The starting design is a nanobody (VHH) against a carrier domain-containing protein from Actinomycetes, and it sits on a mostly helical patch.

Target sequence: MEHTTPDADTADLYGRAVATIADSLAKAMQVDAVTITENSRLFDELGLDSTTVLGLLMTIEEELGMEFDTDDLEQHHFETVGSLAALVREQAGEQAGA

Starting design: QVQLQESGGGLVQAGGSLRLSCAASGNSFSTLFFGWYRQAPGKEREFVAAISTRGRTLYADSVKGRFTISRDNAKNTVYLQMNSLKPEDTAVYYCASLLVGYWGQGTQVTVSS

Predicted complex (target, then binder):
Amino acid sequence: MEHTTPDADTADLYGRAVATIADSLAKAMQVDAVTITENSRLFDELGLDSTTVLGLLMTIEEELGMEFDTDDLEQHHFETVGSLAALVREQAGEQAGA
Amino acid sequence: QVQLQESGGGLVQAGGSLRLSCAASGNSFSTLFFGWYRQAPGKEREFVAAISTRGRTLYADSVKGRFTISRDNAKNTVYLQMNSLKPEDTAVYYCASLLVGYWGQGTQVTVSS
């Protein structure tokens, strides 16, 4: 089964996005992925800068097979791992590439 | 642990071209995403271009169609081909590894009218 219905994939996609983000950051920071949770703050706690954020977005696109609409990115999308995962769910669920 | 060194900057007349190089030393080059950023005097550093491990590229709107980012994994080198240069492209250009956050020292590009 290569894909599922949009509604089911959208709900499940949040959890997959959290895992992808956590795994990517754990490798970059050389920590165990279990220490990074959906409530982890990207800038204040994990110390991300603009290059780390851009690399994370490109990793998500490659791993999850989606494309971000960079014109629609806002600061609140990057507060926590969970807020970024919610953006992934929102934009991938649209599939319009808007 | 990656060290980045830019080269290829210089003085060029408007409409001209330059090719910047970013040599990476250390391991894991092929697993890293890279980007070019630039900073003009008195301005914030701004994104120019990025390239993924699979060669997908992303560009700032101000450089689309004029600049091309590329990579050569065999030479551990990232390139920025800059064509149709304008005075507003004058800046220090920096190479960076994305996600892991390593930066080069920068190379000056000056475009004269």

Numbering is sequential along each chain, not an antibody scheme, and residues are the binder's unless marked as the target's. CDR3 and the framework cover target A28, T51 and L54 to L56. CDR1 lies against target M58, T59 and E62, while CDR2 faces the acidic target residues E61, E62 and E67.

All structures and outcomes here are computed, not measured. Each design is made from, and compared with, the best so far, called the baseline.

## Design 1: S52N+L98I

S52 hydrogen-bonds to target E62, and L98 rests on target T51, L54 and G55. Computed binding goes down. No reliable pose emerges to show which replacement is responsible.

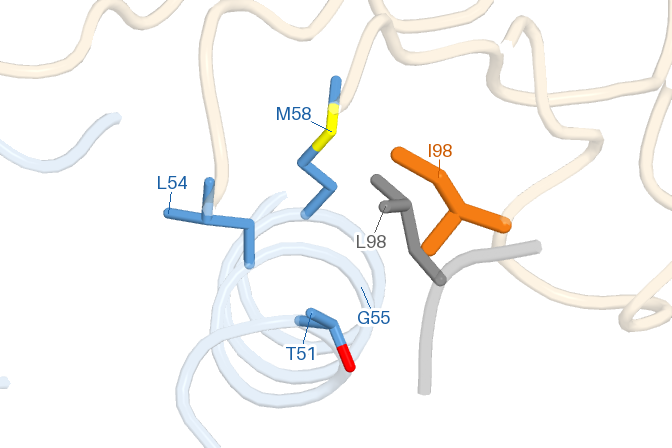
L98I near target T51, L54, G55 and M58, with the old side chain gray, the new orange and the target blue. Each close-up shows one of several predicted models, with close polar atoms joined by dashes; some don't hold up in repeat predictions, and the text doesn't count them.

## Design 2: I51F+L99Q

I51 grazes target M58, while L99 lies against target A28, G55 and L56. The pair lowers computed binding. The pose is uncertain, so contacts cannot explain the loss.

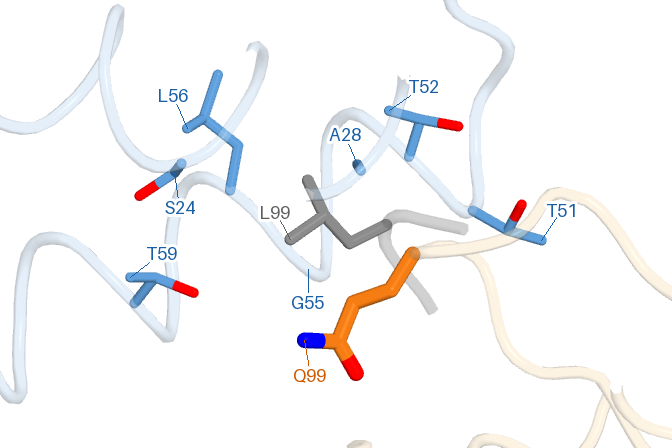
L99Q, overlaid on the baseline pose, near target A28, G55 and L56.

## Design 3: F33H+S52Y

F33 in CDR1 covers target M58, T59 and E62, and S52 in CDR2 hydrogen-bonds to that same glutamate. Computed binding goes up sharply, and this becomes the baseline. H33 touches target G55 and M58 and hydrogen-bonds to the side chain and backbone of target T59. Y52 lies on target M58 and E62 and hydrogen-bonds to target E61. Rings with polar groups probably suit this partly greasy, partly polar surface, though neither replacement can be credited alone.

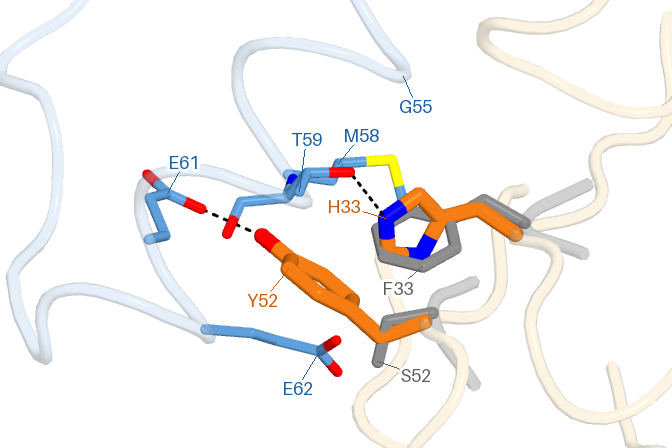
F33H+S52Y with target G55, M58, T59, E61 and E62.

## Design 4: R56L

R56 in CDR2 forms salt bridges with target E61 and E67. Computed binding falls steeply. There is no dependable pose, but leucine cannot pair with acids, which likely accounts for the drop.

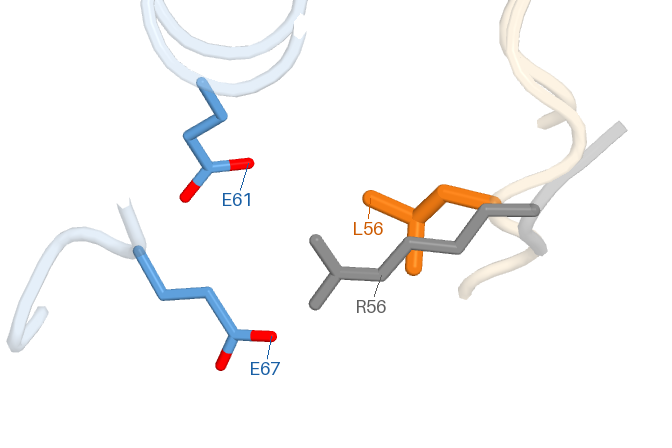
R56L, overlaid on the baseline pose, near target E61 and E67.

## Design 5: Y52Q+R56N

Y52 contacts target M58, E61 and E62, and R56 pairs with target E61 and E67. Computed binding goes down. Q52 keeps target M58 and E61 but loses target E62, while N56 only brushes target E67. The missing salt bridges are a plausible cause.

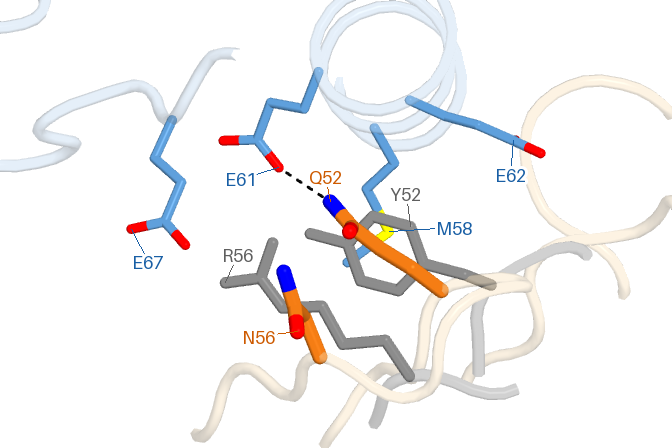
Y52Q+R56N with target M58, E61, E62 and E67.

## Design 6: L98F+V100M

In CDR3, L98 touches target L54 and M58, and V100 touches target A28. Computed binding drops a long way. F98 keeps the same partners, M100 merely skims target K27 and A28, and A50 loses target M58. The added bulk may disturb the fit.

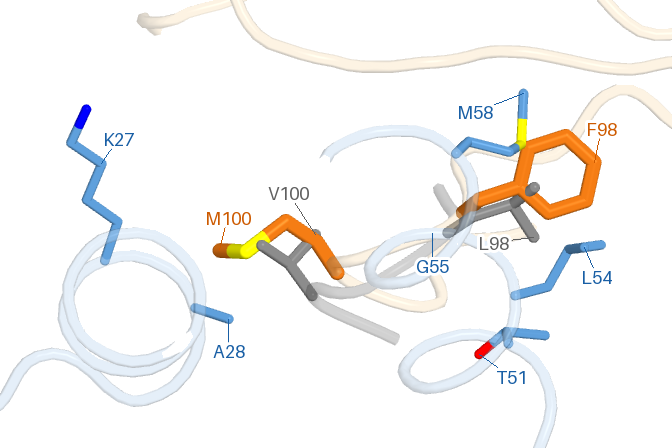
L98F+V100M beside target K27, A28, L54 and M58.

## Design 7: T53N

T53 in CDR2 hydrogen-bonds to target E62. With asparagine, computed binding goes down. N53 hardly meets that glutamate, suggesting that threonine's hydroxyl is better placed to donate the bond.

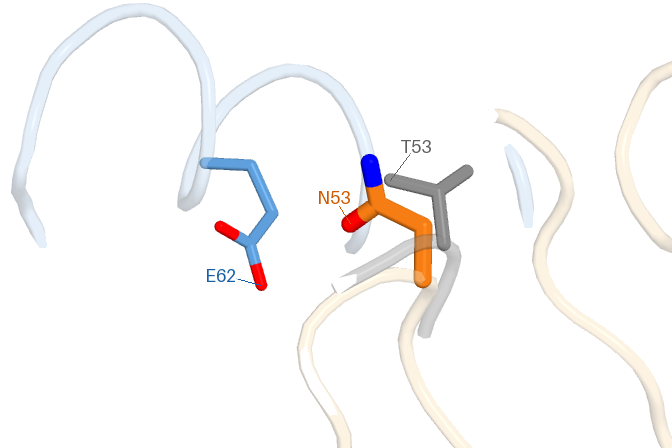
T53N beside target E62.

## Design 8: R56S+L99V

R56 bridges target E61 and E67, while L99 covers target A28, G55 and L56. The result is a large fall in computed binding. S56 has no lasting contact. V99 loses target L56, and its backbone bonding shifts from target T51 to target T52. Lost charge and shorter reach may both contribute.

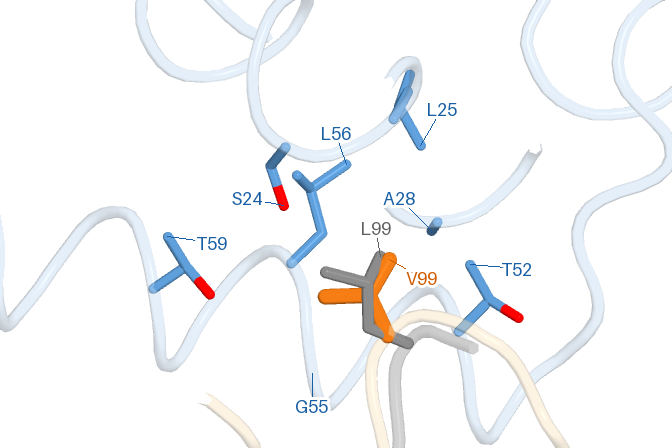
L99V near target A28, T52, G55 and L56.

## Design 9: L99F

L99 sits against target A28, G55 and L56, with a backbone hydrogen bond to target T51. Computed binding goes down. F99 additionally reaches target S24, L25 and T52 but loses that bond. The ring may be too bulky to seat well, despite touching more.

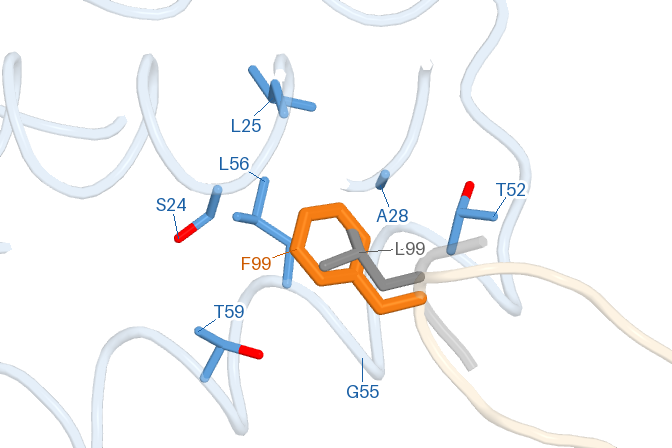
L99F among target S24, L25, A28, T52, G55 and L56.

## Design 10: R54Q+T57R

In CDR2, R54 leans on and hydrogen-bonds to target E62 and forms a salt bridge with target E63. T57 has no stable partner. Computed binding goes up, and both replacements enter the baseline. Q54 keeps packing and a backbone hydrogen bond with target E62 but lacks the salt bridge, and R57 makes no consistent contact. These contacts do not explain the gain.

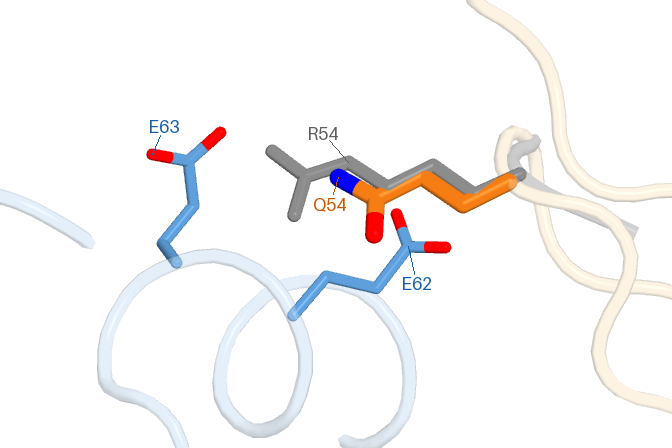
R54Q beside target E62 and E63.

## Design 11: Y52S+L99N

Y52 contacts target M58, E61 and E62, and L99 now rests on target S24, A28, G55 and L56. Computed binding declines. S52 keeps target M58 and bonds to target E62 instead of E61, while N99 only grazes the surface. Thinner packing at both sites is a likely reason.

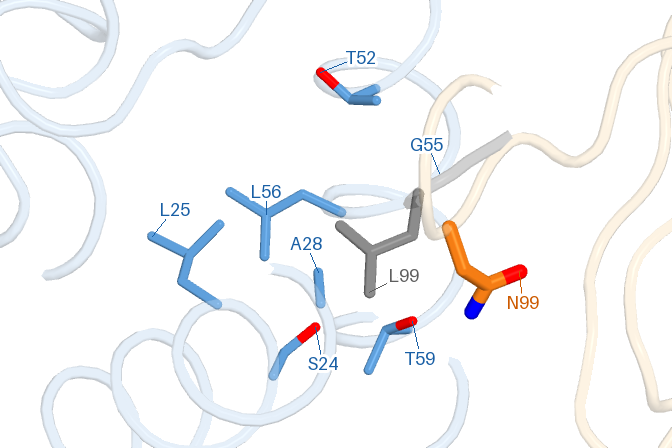
L99N near target A28, T52 and T59.

## Design 12: R56K+L99Q

R56 pairs with target E61 and E67, and L99 covers target S24, A28, G55 and L56. Computed binding holds about level, and the baseline stays. K56 bridges only to target E67, and Q99 makes just glancing contacts. Keeping the positive charge may help, but it is unclear why the lost packing costs so little.

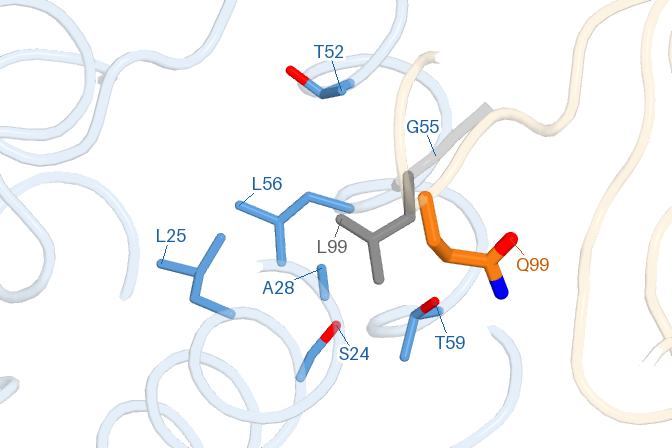
L99Q near target A28, T52, G55 and T59.

## Design 13: Y52S+L99Q

Y52 engages target M58, E61 and E62, while L99 occupies the patch around target A28. Computed binding goes down. S52 only hydrogen-bonds to target E62, Q99 scarcely touches the target, and L98 and V100 lose target M58 and A28, respectively. Since design 12 tolerates Q99, losing the tyrosine may matter more.

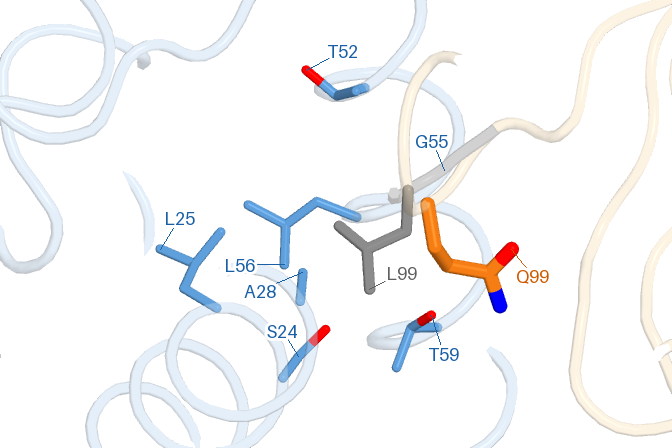
L99Q beside target A28, T52 and T59.

## Design 14: T53N+L99R

T53 bonds to target E62 through both side chain and backbone, and L99 lies on target S24, A28, G55 and L56. Computed binding goes down heavily. No trustworthy pose results. T53N is already unfavorable alone, and a charge on the largely nonpolar patch may add to the cost.

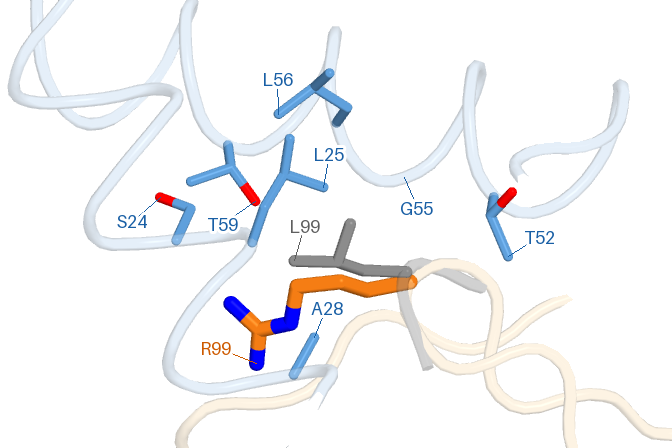
L99R, overlaid on the baseline pose, near target S24, A28, G55 and L56.

## Design 15: I51V+L99I

I51 brushes target M58, and L99 meets target S24, A28, G55 and L56. Together the replacements lower computed binding. V51 remains peripheral, while I99 loses target S24 and gains a backbone hydrogen bond to target T52. Branching nearer the backbone may suit this patch less well.

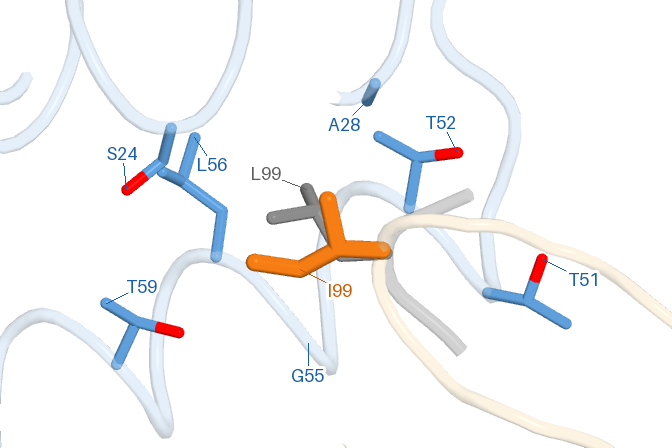
L99I near target S24, A28, T52, G55 and L56.

## Design 16: Y52N+Q54Y

Y52 hydrogen-bonds to target E61, and Q54's backbone bonds to target E62. Computed binding falls sharply. N52 bonds to target E62 instead, and Y54 touches it without the backbone bond. H33 also trades its bonds with target T59 for one to target E62, so a rearranged polar network may be responsible.

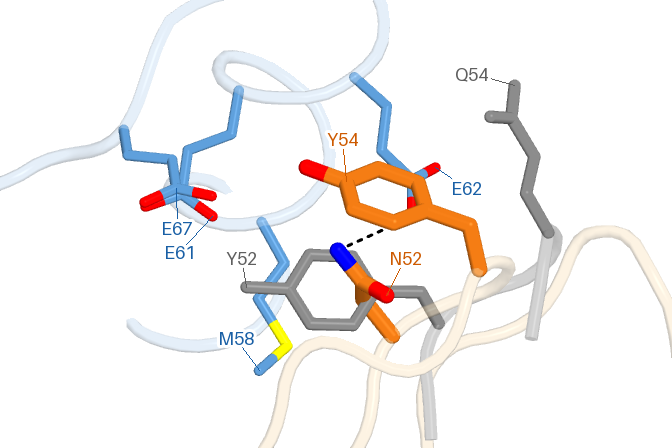
Y52N+Q54Y with target M58, E61, E62 and E67.

## Design 17: A50D+L98P

A50 in CDR2 touches target M58, and L98 touches target L54 and M58. Computed binding goes far down. The pose is unresolved, but an acid beside methionine on an already acidic surface is probably costly, and proline may distort CDR3.

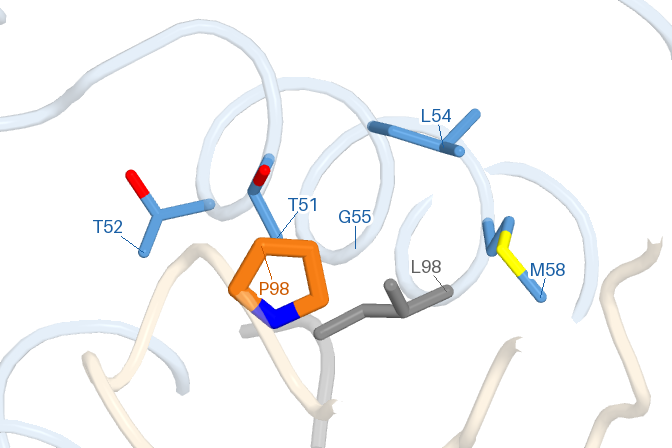
L98P, overlaid on the baseline pose, near target L54 and M58.

## Design 18: V100Q

V100 in CDR3 rests on target A28. Computed binding goes up, and Q100 joins the baseline. It touches the same alanine, so contacts leave the gain unexplained. Perhaps its polar tip is more comfortable facing solvent.

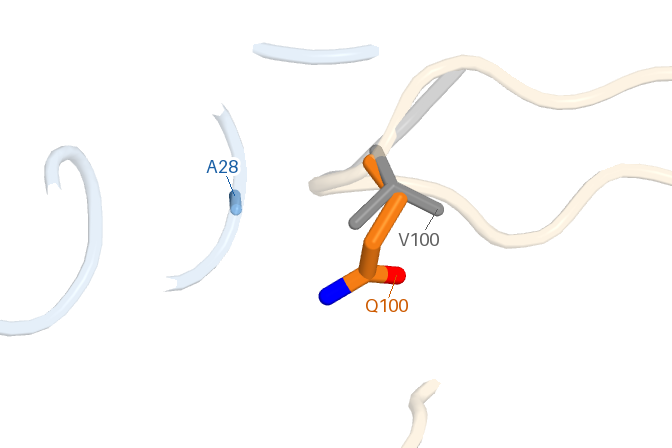
V100Q beside target A28.

## Design 19: A50S+I51L

A50 sits against target M58, which I51 only skims. Computed binding goes down by a wide margin. S50 and L51 make the same contacts as before, leaving no evident cause.

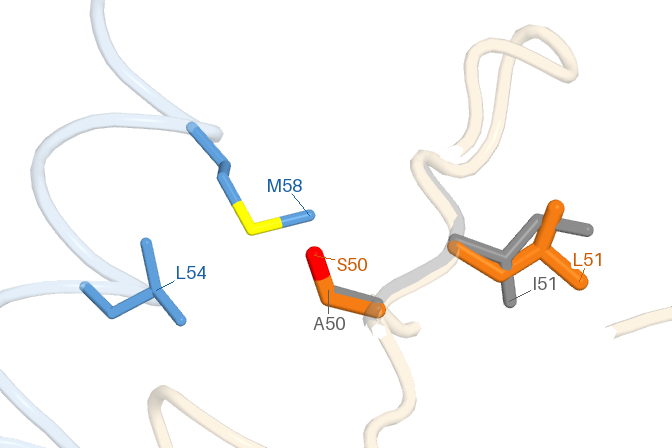
A50S+I51L near target L54 and M58.

## The final design

The best overall is design 18, carrying F33H+S52Y+R54Q+T57R+V100Q. Its computed binding is far above the starting design's, and its interface is predicted with confidence.

Final sequence: QVQLQESGGGLVQAGGSLRLSCAASGNSFSTLHFGWYRQAPGKEREFVAAIYTQGRRLYADSVKGRFTISRDNAKNTVYLQMNSLKPEDTAVYYCASLLQGYWGQGTQVTVSS

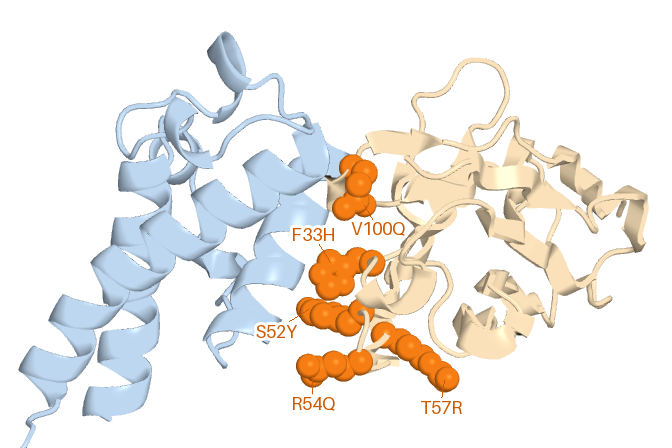
The final complex, with the target pale blue, the binder pale orange and side chains that differ from the start as orange spheres.

## What this target wants

Around target M58, T59, E61 and E62, the predictions favor rings that both pack and hydrogen-bond, here H33 and Y52 together. They also favor T53's hydroxyl toward target E62 and a positive charge at 56 toward target E61 and E67. Position 54 can do without its charge, at least alongside R57.

On the less polar side, they favor A50 and L98 against target M58, leucine at 99 against target S24, A28, G55 and L56, and glutamine at 100. Framework Y37, F47 and W103 cover target T51 and L54, but no design varies them.

The predictions argue against a neutral residue at 56, asparagine at 53 and phenylalanine at 99. Shrinking Y52 or replacing A50, I51 or L98 also looks unfavorable, though that evidence comes only from paired replacements. No design that replaces L99 raises computed binding, and only glutamine there, together with K56, holds it level.